Substitutions in an antibody Fv against a Pseudomonas methyl-accepting chemotaxis protein

The target, a methyl-accepting chemotaxis protein from Pseudomonas: MHIEQLKDIQAYVQRTADDLERVSRNMSGHLAYLQNNSRSNEAQAVSEQIQGLKASVMDLRGVFS

The starting Fv, numbered sequentially along each chain: VH: QVQLQQPGTELVNPGASLKMSCKTSGYTFTGYNMHWVKQTPGQGLEWIGAINPSSGGASYSQKFKGKATLTTDTSSSTAYMQLSSLTSEDSAVYYCARDLDFGLDYWGQGTSVTVSS VL: QIVLTQSPSSLAVSVGEKVTLSCKSSQSLDDDDGWISFLAWYQQKSGRSPKLLLHWASTRASGVPDRFTGSGSGTDFTLTISSVKAEDLAVYYCQQYRGILYTFGGGTKLEIK

In silico complex, binder last:
Amino acid sequence: MHIEQLKDIQAYVQRTADDLERVSRNMSGHLAYLQNNSRSNEAQAVSEQIQGLKASVMDLRGVFS
Amino acid sequence: QVQLQQPGTELVNPGASLKMSCKTSGYTFTGYNMHWVKQTPGQGLEWIGAINPSSGGASYSQKFKGKATLTTDTSSSTAYMQLSSLTSEDSAVYYCARDLDFGLDYWGQGTSVTVSS
Amino acid sequence: QIVLTQSPSSLAVSVGEKVTLSCKSSQSLDDDDGWISFLAWYQQKSGRSPKLLLHWASTRASGVPDRFTGSGSGTDFTLTISSVKAEDLAVYYCQQYRGILYTFGGGTKLEIK
């Protein structure tokens, strides 16, 4: 694998991690809406998905660091 | 009821490594990220890093990369932090804390680490 | 990295007084749509672990008295104690969790005269 191909893959992985982190923040806004409107069962499920997304971000950013 | 139990004190020699535990109970261990926080006398709280117990994925503050290593043992619902190459600057209280996007809602009582000089 | 600056560094007040503590962030802590701010406040009494007071800038954690209120968005946040009690002697920290890299403010020490 040439060095330029590795740099392209690394950039793609970093961009994917950034996108997933942005998605997790948007879901946190939805979580707040659910919690503030007495929909705690739905809020718990969303919160667990947010933790999973954060874990994926950690994993992706750990590939090249 | 949610509990995060840490050993109270550790006395260690300079240059050694220390692995400290955070044993959890009262909740599903793998559903929450675990965070670690350092507090030195006269200074505030410093975030060290976090780990997802399900995947083992971890992130670290730049200051603690190479100093701290986070792991978990899901069979015992226990999170661990290892500090390497200890110096007097590592003398501090170290907390574990649980996260579910509601802030760090439950904290251990802290482990007071003293690196003898 | 996101830097949080708390002010004042310390203050002393009498029981019954109103207290306002500031936390300023080097970057916006809001979500993209402006629904929430990823800011928490903690109270730490001497010899104790920190206790979560507020998250999402203004949402009280379970069991926190309503004399503790949080406000602000973007980069400027405030913790207000409407009528201080003797038991409020503590250091107060703000903390951001907008991404996977968290940071704390330097803290504000509240003393009771």

All structures and binding effects here are computed predictions, not measurements.

1. Problem: What does heavy-chain Gly57→Lys, in CDR-H2, do to the starting template? Solution: Predicted binding is essentially unchanged. Glycine grazes target Met58 and Asp59, while lysine packs against Asp59 without forming a salt bridge. Backbone hydrogen bonds from heavy-chain Asn33 and Leu100 to target Gln51 and Ser47 disappear, perhaps offsetting the added contact. The template stays.

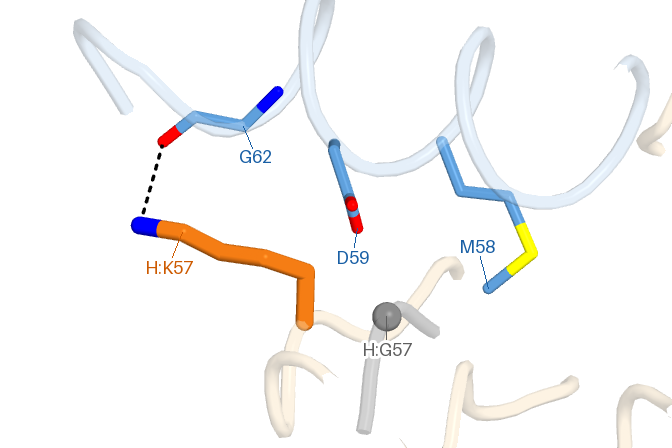
Heavy-chain Gly57→Lys near target Met58, Asp59 and Gly62, with the old side chain gray, the new one orange and target residues blue. Dashes in these pictures mark polar contacts in a single prediction; the text goes by what most predictions agree on, which may be fewer bonds.

2. Problem: How do heavy-chain Tyr32→Thr, Ser55→Lys and Asp99→Trp fare together? Solution: They bring a large predicted loss and are dropped. The original residues, spread across the heavy-chain loops, only skim the target, and the mutant cannot be placed reliably. Their sparse contacts do not explain the result.

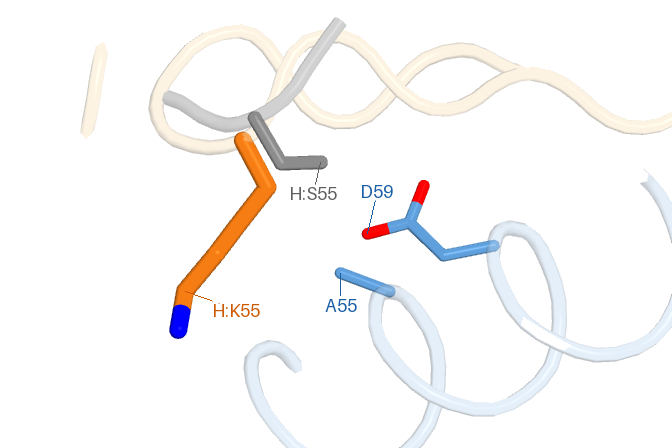
Heavy-chain Ser55→Lys, overlaid on the template's pose, near target Ala55 and Asp59.

3. Problem: What follows from heavy-chain Ala50→Phe in CDR-H2? Solution: It is predicted to impair binding severely. Alanine just reaches target Met58, and with phenylalanine no dependable complex emerges. A ring could suit methionine, but there may be no room for one here. Alanine remains.

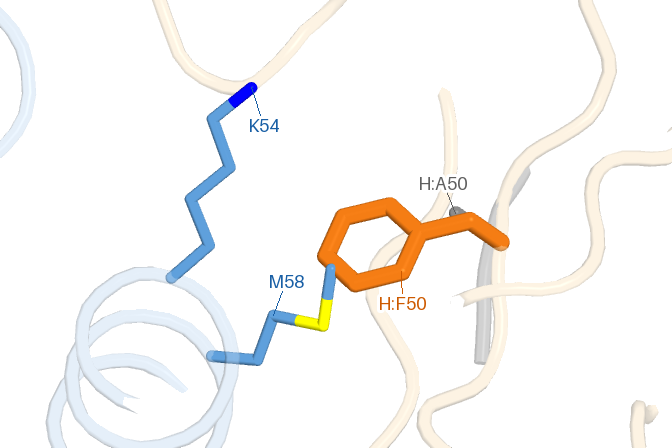
Heavy-chain Ala50→Phe, overlaid on the template's pose, near target Lys54 and Met58.

4. Problem: What about light-chain Asp31→Leu in CDR-L1? Solution: This is a predicted gain. Aspartate only brushes target Arg25 and Gly29, whereas leucine packs on Arg25 and Asn26, probably using the nonpolar stretch of the arginine side chain. Heavy-chain Asp101 also shifts its hydrogen bonding from target Ser28 to Ser47 and Gln51, and the heavy-chain Asp99 backbone bonds to that glutamine. The mutant becomes the template.

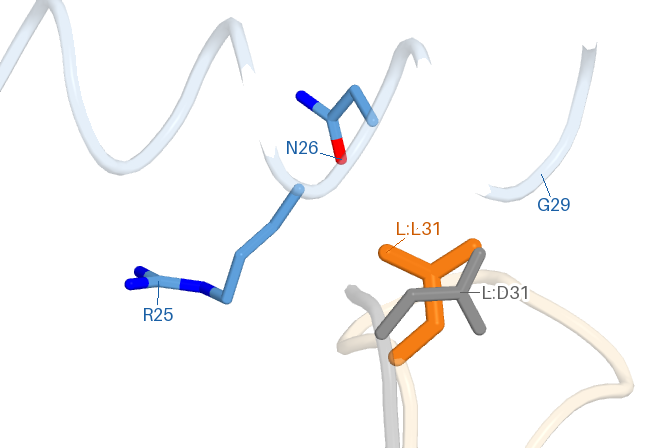
Light-chain Asp31→Leu beside target Arg25, Asn26 and Gly29.

5. Problem: In the same loop, what is the effect of light-chain Phe38→Asp? Solution: Predicted binding falls sharply, and the substitution is discarded. The ring rests on target Arg25 and Ser28; with aspartate, the binding geometry is uncertain. A charge complementary to arginine apparently cannot replace that broad packing surface.

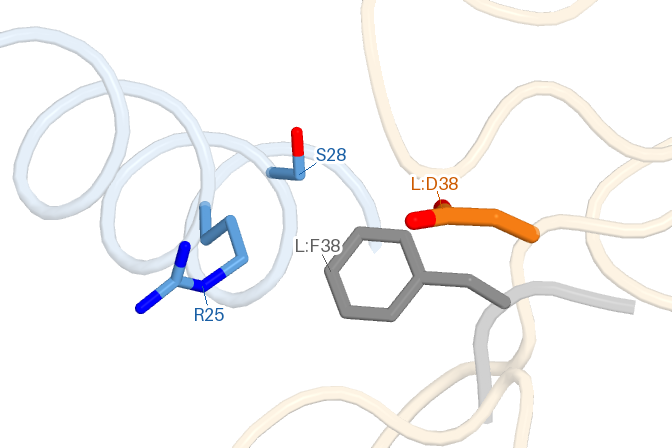
Light-chain Phe38→Asp beside target Arg25 and Ser28.

6. Problem: Suppose heavy-chain Gly57→Ser, Ala58→Pro and Asp101→Lys are combined? Solution: A large loss is predicted, so the template stands. Heavy-chain Gly57 and Ala58 make little contact, but Asp101, in CDR-H3, forms a salt bridge with target Lys54. The mutant has no trustworthy placement. Putting lysine opposite lysine is a plausible cause, although proline could also distort CDR-H2.

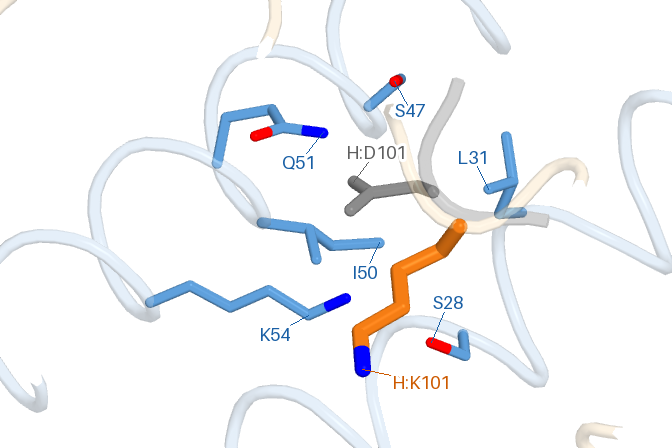
Heavy-chain Asp101→Lys, overlaid on the template's pose, among target Ser28, Leu31, Ser47, Ile50, Gln51 and Lys54.

7. Problem: How does heavy-chain Asp99→Glu, in CDR-H3, compare with the template? Solution: It is predicted to impair binding greatly and is set aside. Aspartate bonds to target Gln51 through its backbone, and the glutamate mutant finds no reliable fit. Since the charge is conserved, the extra length may disturb the loop that positions this backbone.

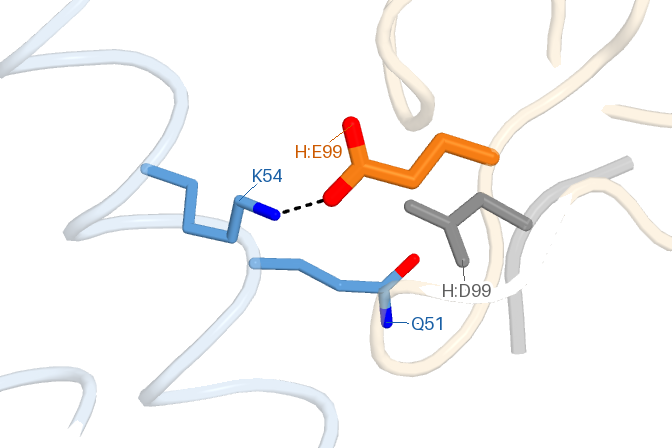
Heavy-chain Asp99→Glu near target Gln51 and Lys54.

8. Problem: What comes of heavy-chain Asn52→Ser, Gly57→Asn and Phe102→Tyr? Solution: Together they are predicted to improve binding. Serine keeps the packing on target Ala55. Asparagine, where glycine made little contact, bonds to the target's Ala55 backbone and packs on Met58 and Asp59. Tyrosine preserves the ring's packing on target Leu31 and Gln35 and adds a hydrogen bond to Gln35. The new polar contacts may help, though no substitution can be credited alone. All three enter the template.

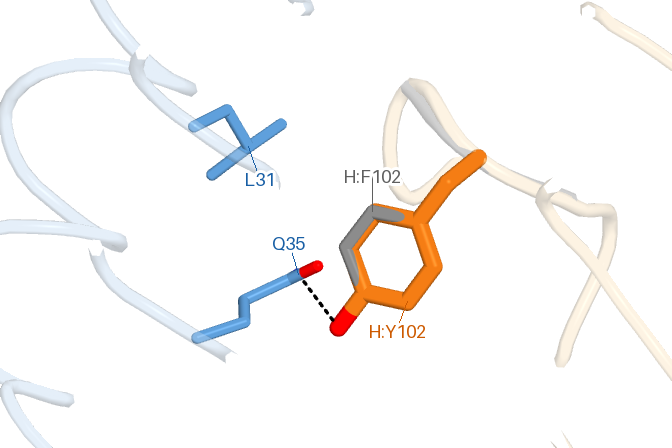
Heavy-chain Phe102→Tyr beside target Leu31 and Gln35.

9. Problem: Back in CDR-L1, what does light-chain Ile36→Tyr do? Solution: The result is a large predicted loss. Isoleucine packs on target Ser28 and Ala32; tyrosine keeps Ala32 but trades Ser28 for Tyr33. Light-chain Trp35 loses its packing on target Ala32 and Tyr33, and light-chain Leu31 leaves target Asn26. The ring seems to displace its neighbours, despite a new salt bridge between light-chain Asp32 and target Arg25. Isoleucine stays.

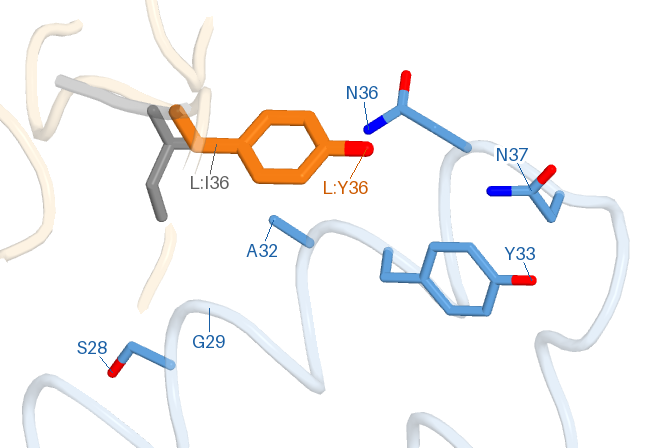
Light-chain Ile36→Tyr near target Ser28, Gly29, Ala32, Tyr33, Asn36 and Asn37.

10. Problem: Consider heavy-chain Ser52→Thr with light-chain Trp56→Val and Gly99→His: what happens? Solution: Predicted binding is much weaker, and none is kept. The serine packs on target Ala55 and the glycine grazes target Glu21, while the CDR-L2 tryptophan covers target Ser28, Leu31 and Ala32 and bonds to Gln35. The mutant cannot be positioned with confidence. Valine's small surface is a likely contributor, but its effect is not isolated.

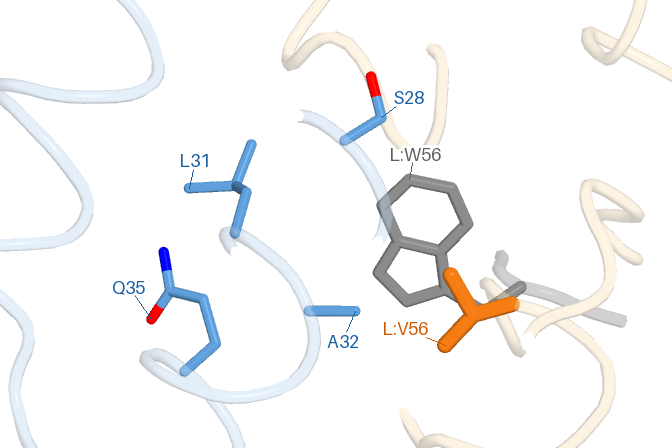
Light-chain Trp56→Val beside target Ser28, Leu31, Ala32 and Gln35.

11. Problem: What if heavy-chain Asp101→Glu accompanies light-chain Ile36→Asp and Gly99→Asp? Solution: The combination gives a large predicted loss, leaving the template in place. No credible complex shows the new contacts. Glutamate retains the charge suited to target Lys54, but the aspartates replace nonpolar packing on target Ser28 and Ala32 and put an acid near target Glu21. Either might be costly.

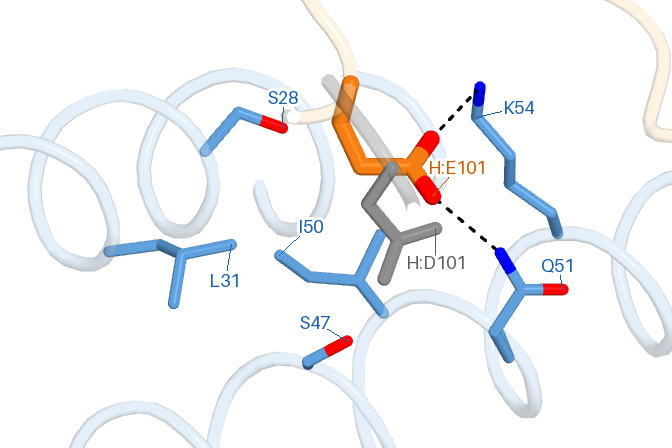
Heavy-chain Asp101→Glu among target Ser28, Leu31, Ser47, Ile50, Gln51 and Lys54.

12. Problem: How do heavy-chain Ser59→Glu and Tyr102→Val fare with light-chain Trp56→Phe? Solution: They are predicted to impair binding and are not adopted. Glutamate packs on target Met58, which serine only skims. However, valine keeps only target Leu31, and phenylalanine only target Ser28 and Ala32. Neither makes its predecessor's hydrogen bond to target Gln35, suggesting that the smaller side chains leave this patch poorly covered.

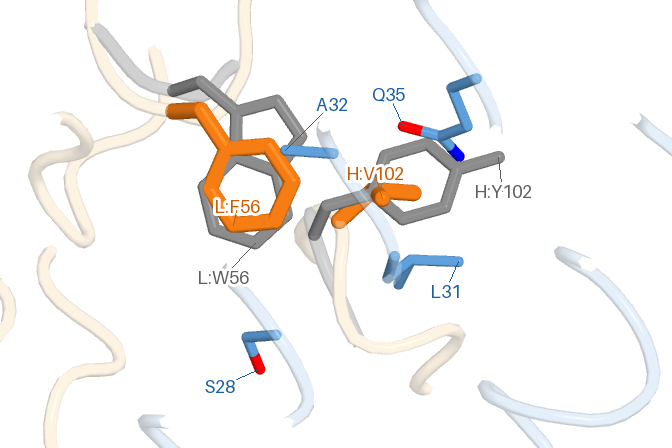
Light-chain Trp56→Phe and heavy-chain Tyr102→Val beside target Ser28, Leu31, Ala32 and Gln35.

13. Problem: What results from heavy-chain Tyr102→Thr with light-chain Ile36→His and Ile100→Glu? Solution: A steep predicted loss rules this mutant out. Threonine gives up target Gln35, and histidine gives up target Ser28. In CDR-L3, glutamate keeps the backbone bond to target Glu21 and the packing on Val57, and gains a salt bridge to Arg61, but loses isoleucine's packing on target Lys54 and Met58. The salt bridge apparently cannot repay the combined losses.

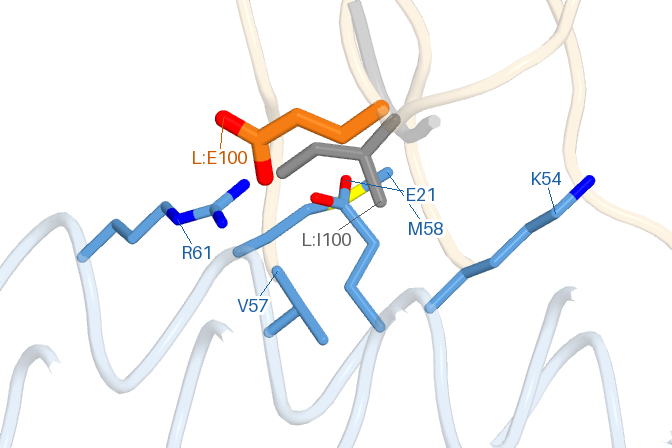
Light-chain Ile100→Glu among target Glu21, Lys54, Val57, Met58 and Arg61.

14. Problem: And heavy-chain Ser55→Leu, Asp99→Glu and Tyr102→Asn? Solution: Binding is predicted to suffer badly, so the template holds. Leucine, like serine, hardly meets the target. Glutamate loses the backbone bond to target Gln51, and asparagine lacks the ring's packing on target Leu31 and Gln35. Asp99→Glu was already damaging alone in mutant 7, so it may account for much of this.

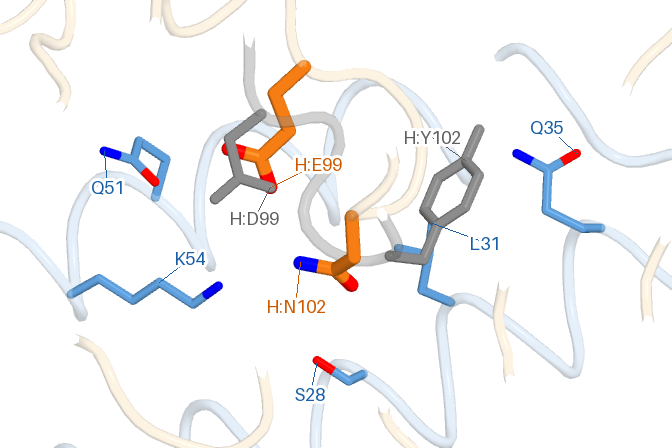
Heavy-chain Tyr102→Asn and Asp99→Glu near target Ser28, Leu31, Gln35, Gln51 and Lys54.

15. Problem: What does light-chain Phe38→Lys do? Solution: It causes a large predicted loss. Lysine bonds to target Ser28 but abandons the ring's packing on Arg25 and Ser28, and brings positive charge near target Lys54. Heavy-chain Asp101 also loses its bonds to target Ser47 and Gln51. With both charges unfavourable here, the packing probably matters most, and phenylalanine remains.

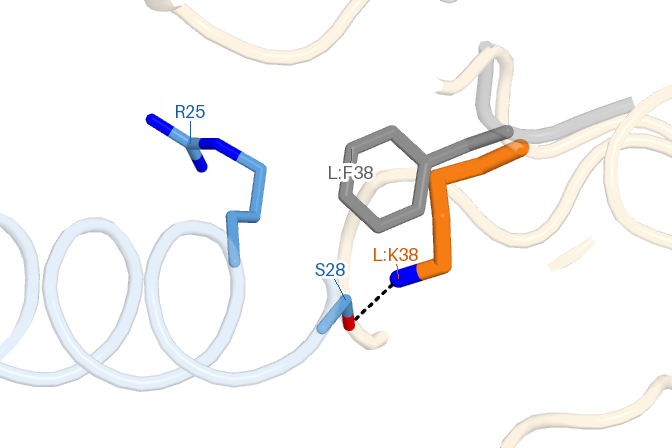
Light-chain Phe38→Lys beside target Arg25 and Ser28.

16. Problem: What is the effect of heavy-chain Tyr32→Val and Asp101→Glu with light-chain Trp35→Ser? Solution: The set yields a predicted gain and becomes the template. Valine, like tyrosine, is peripheral, and serine gives up tryptophan's packing on target Ala32 and Tyr33. Glutamate drops the bond to target Ser47 but keeps the Ile50 and Gln51 contacts, and now packs along Lys54 as well as salt-bridging it. The light-chain Gly99 backbone also bonds to that lysine, while light-chain Trp56 loses its bond to target Gln35. Closer engagement of target Lys54 may explain the gain, though the substitutions are not separated. Glutamate's presence here points to the light-chain aspartates, or the combination, as the trouble in mutant 11.

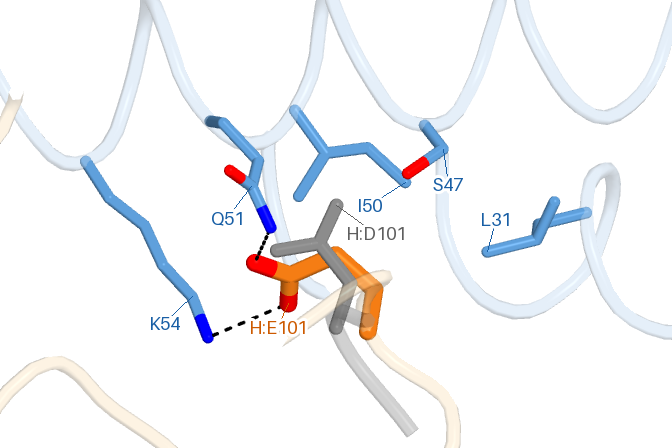
Heavy-chain Asp101→Glu among target Leu31, Ser47, Ile50, Gln51 and Lys54.

Mutant 16 is the best design overall, with a confidently modelled interface and a large predicted gain over the start. It carries heavy-chain Tyr32→Val, Asn52→Ser, Gly57→Asn, Asp101→Glu and Phe102→Tyr, and light-chain Asp31→Leu and Trp35→Ser.

Its sequence: VH: QVQLQQPGTELVNPGASLKMSCKTSGYTFTGVNMHWVKQTPGQGLEWIGAISPSSGNASYSQKFKGKATLTTDTSSSTAYMQLSSLTSEDSAVYYCARDLEYGLDYWGQGTSVTVSS VL: QIVLTQSPSSLAVSVGEKVTLSCKSSQSLDLDDGSISFLAWYQQKSGRSPKLLLHWASTRASGVPDRFTGSGSGTDFTLTISSVKAEDLAVYYCQQYRGILYTFGGGTKLEIK

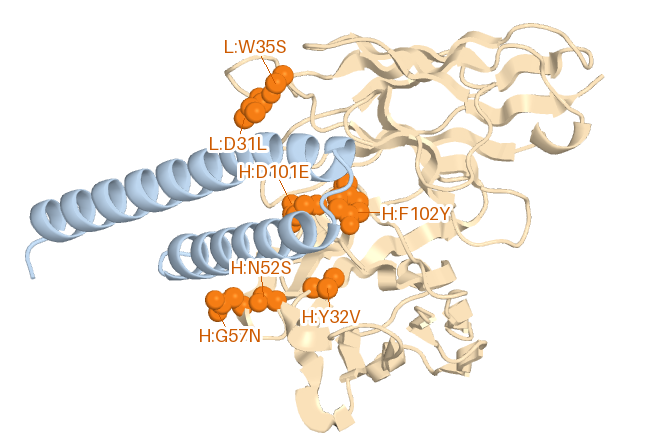
The final complex, with the target pale blue, the binder pale orange and side chains that differ from the start as orange spheres.

What does this helical target want? The predictions favor an acid at heavy-chain 101 facing target Lys54, aromatics at heavy-chain 102 and light-chain 56 over target Leu31 and Gln35, and a small polar residue at heavy-chain 57 near target Ala55. Around target Arg25, Asn26 and Ser28 they favor nonpolar packing by light-chain Leu31, Ile36 and Phe38. They also support keeping light-chain Ile100 against target Lys54, Val57 and Met58, though it was never changed alone.

The clearest things to avoid are charge at light-chain 38, a ring at light-chain 36 or heavy-chain 50, and lengthening heavy-chain Asp99. Evidence from combined substitutions also argues against lysine at heavy-chain 101 and against shrinking the aromatics beside target Gln35.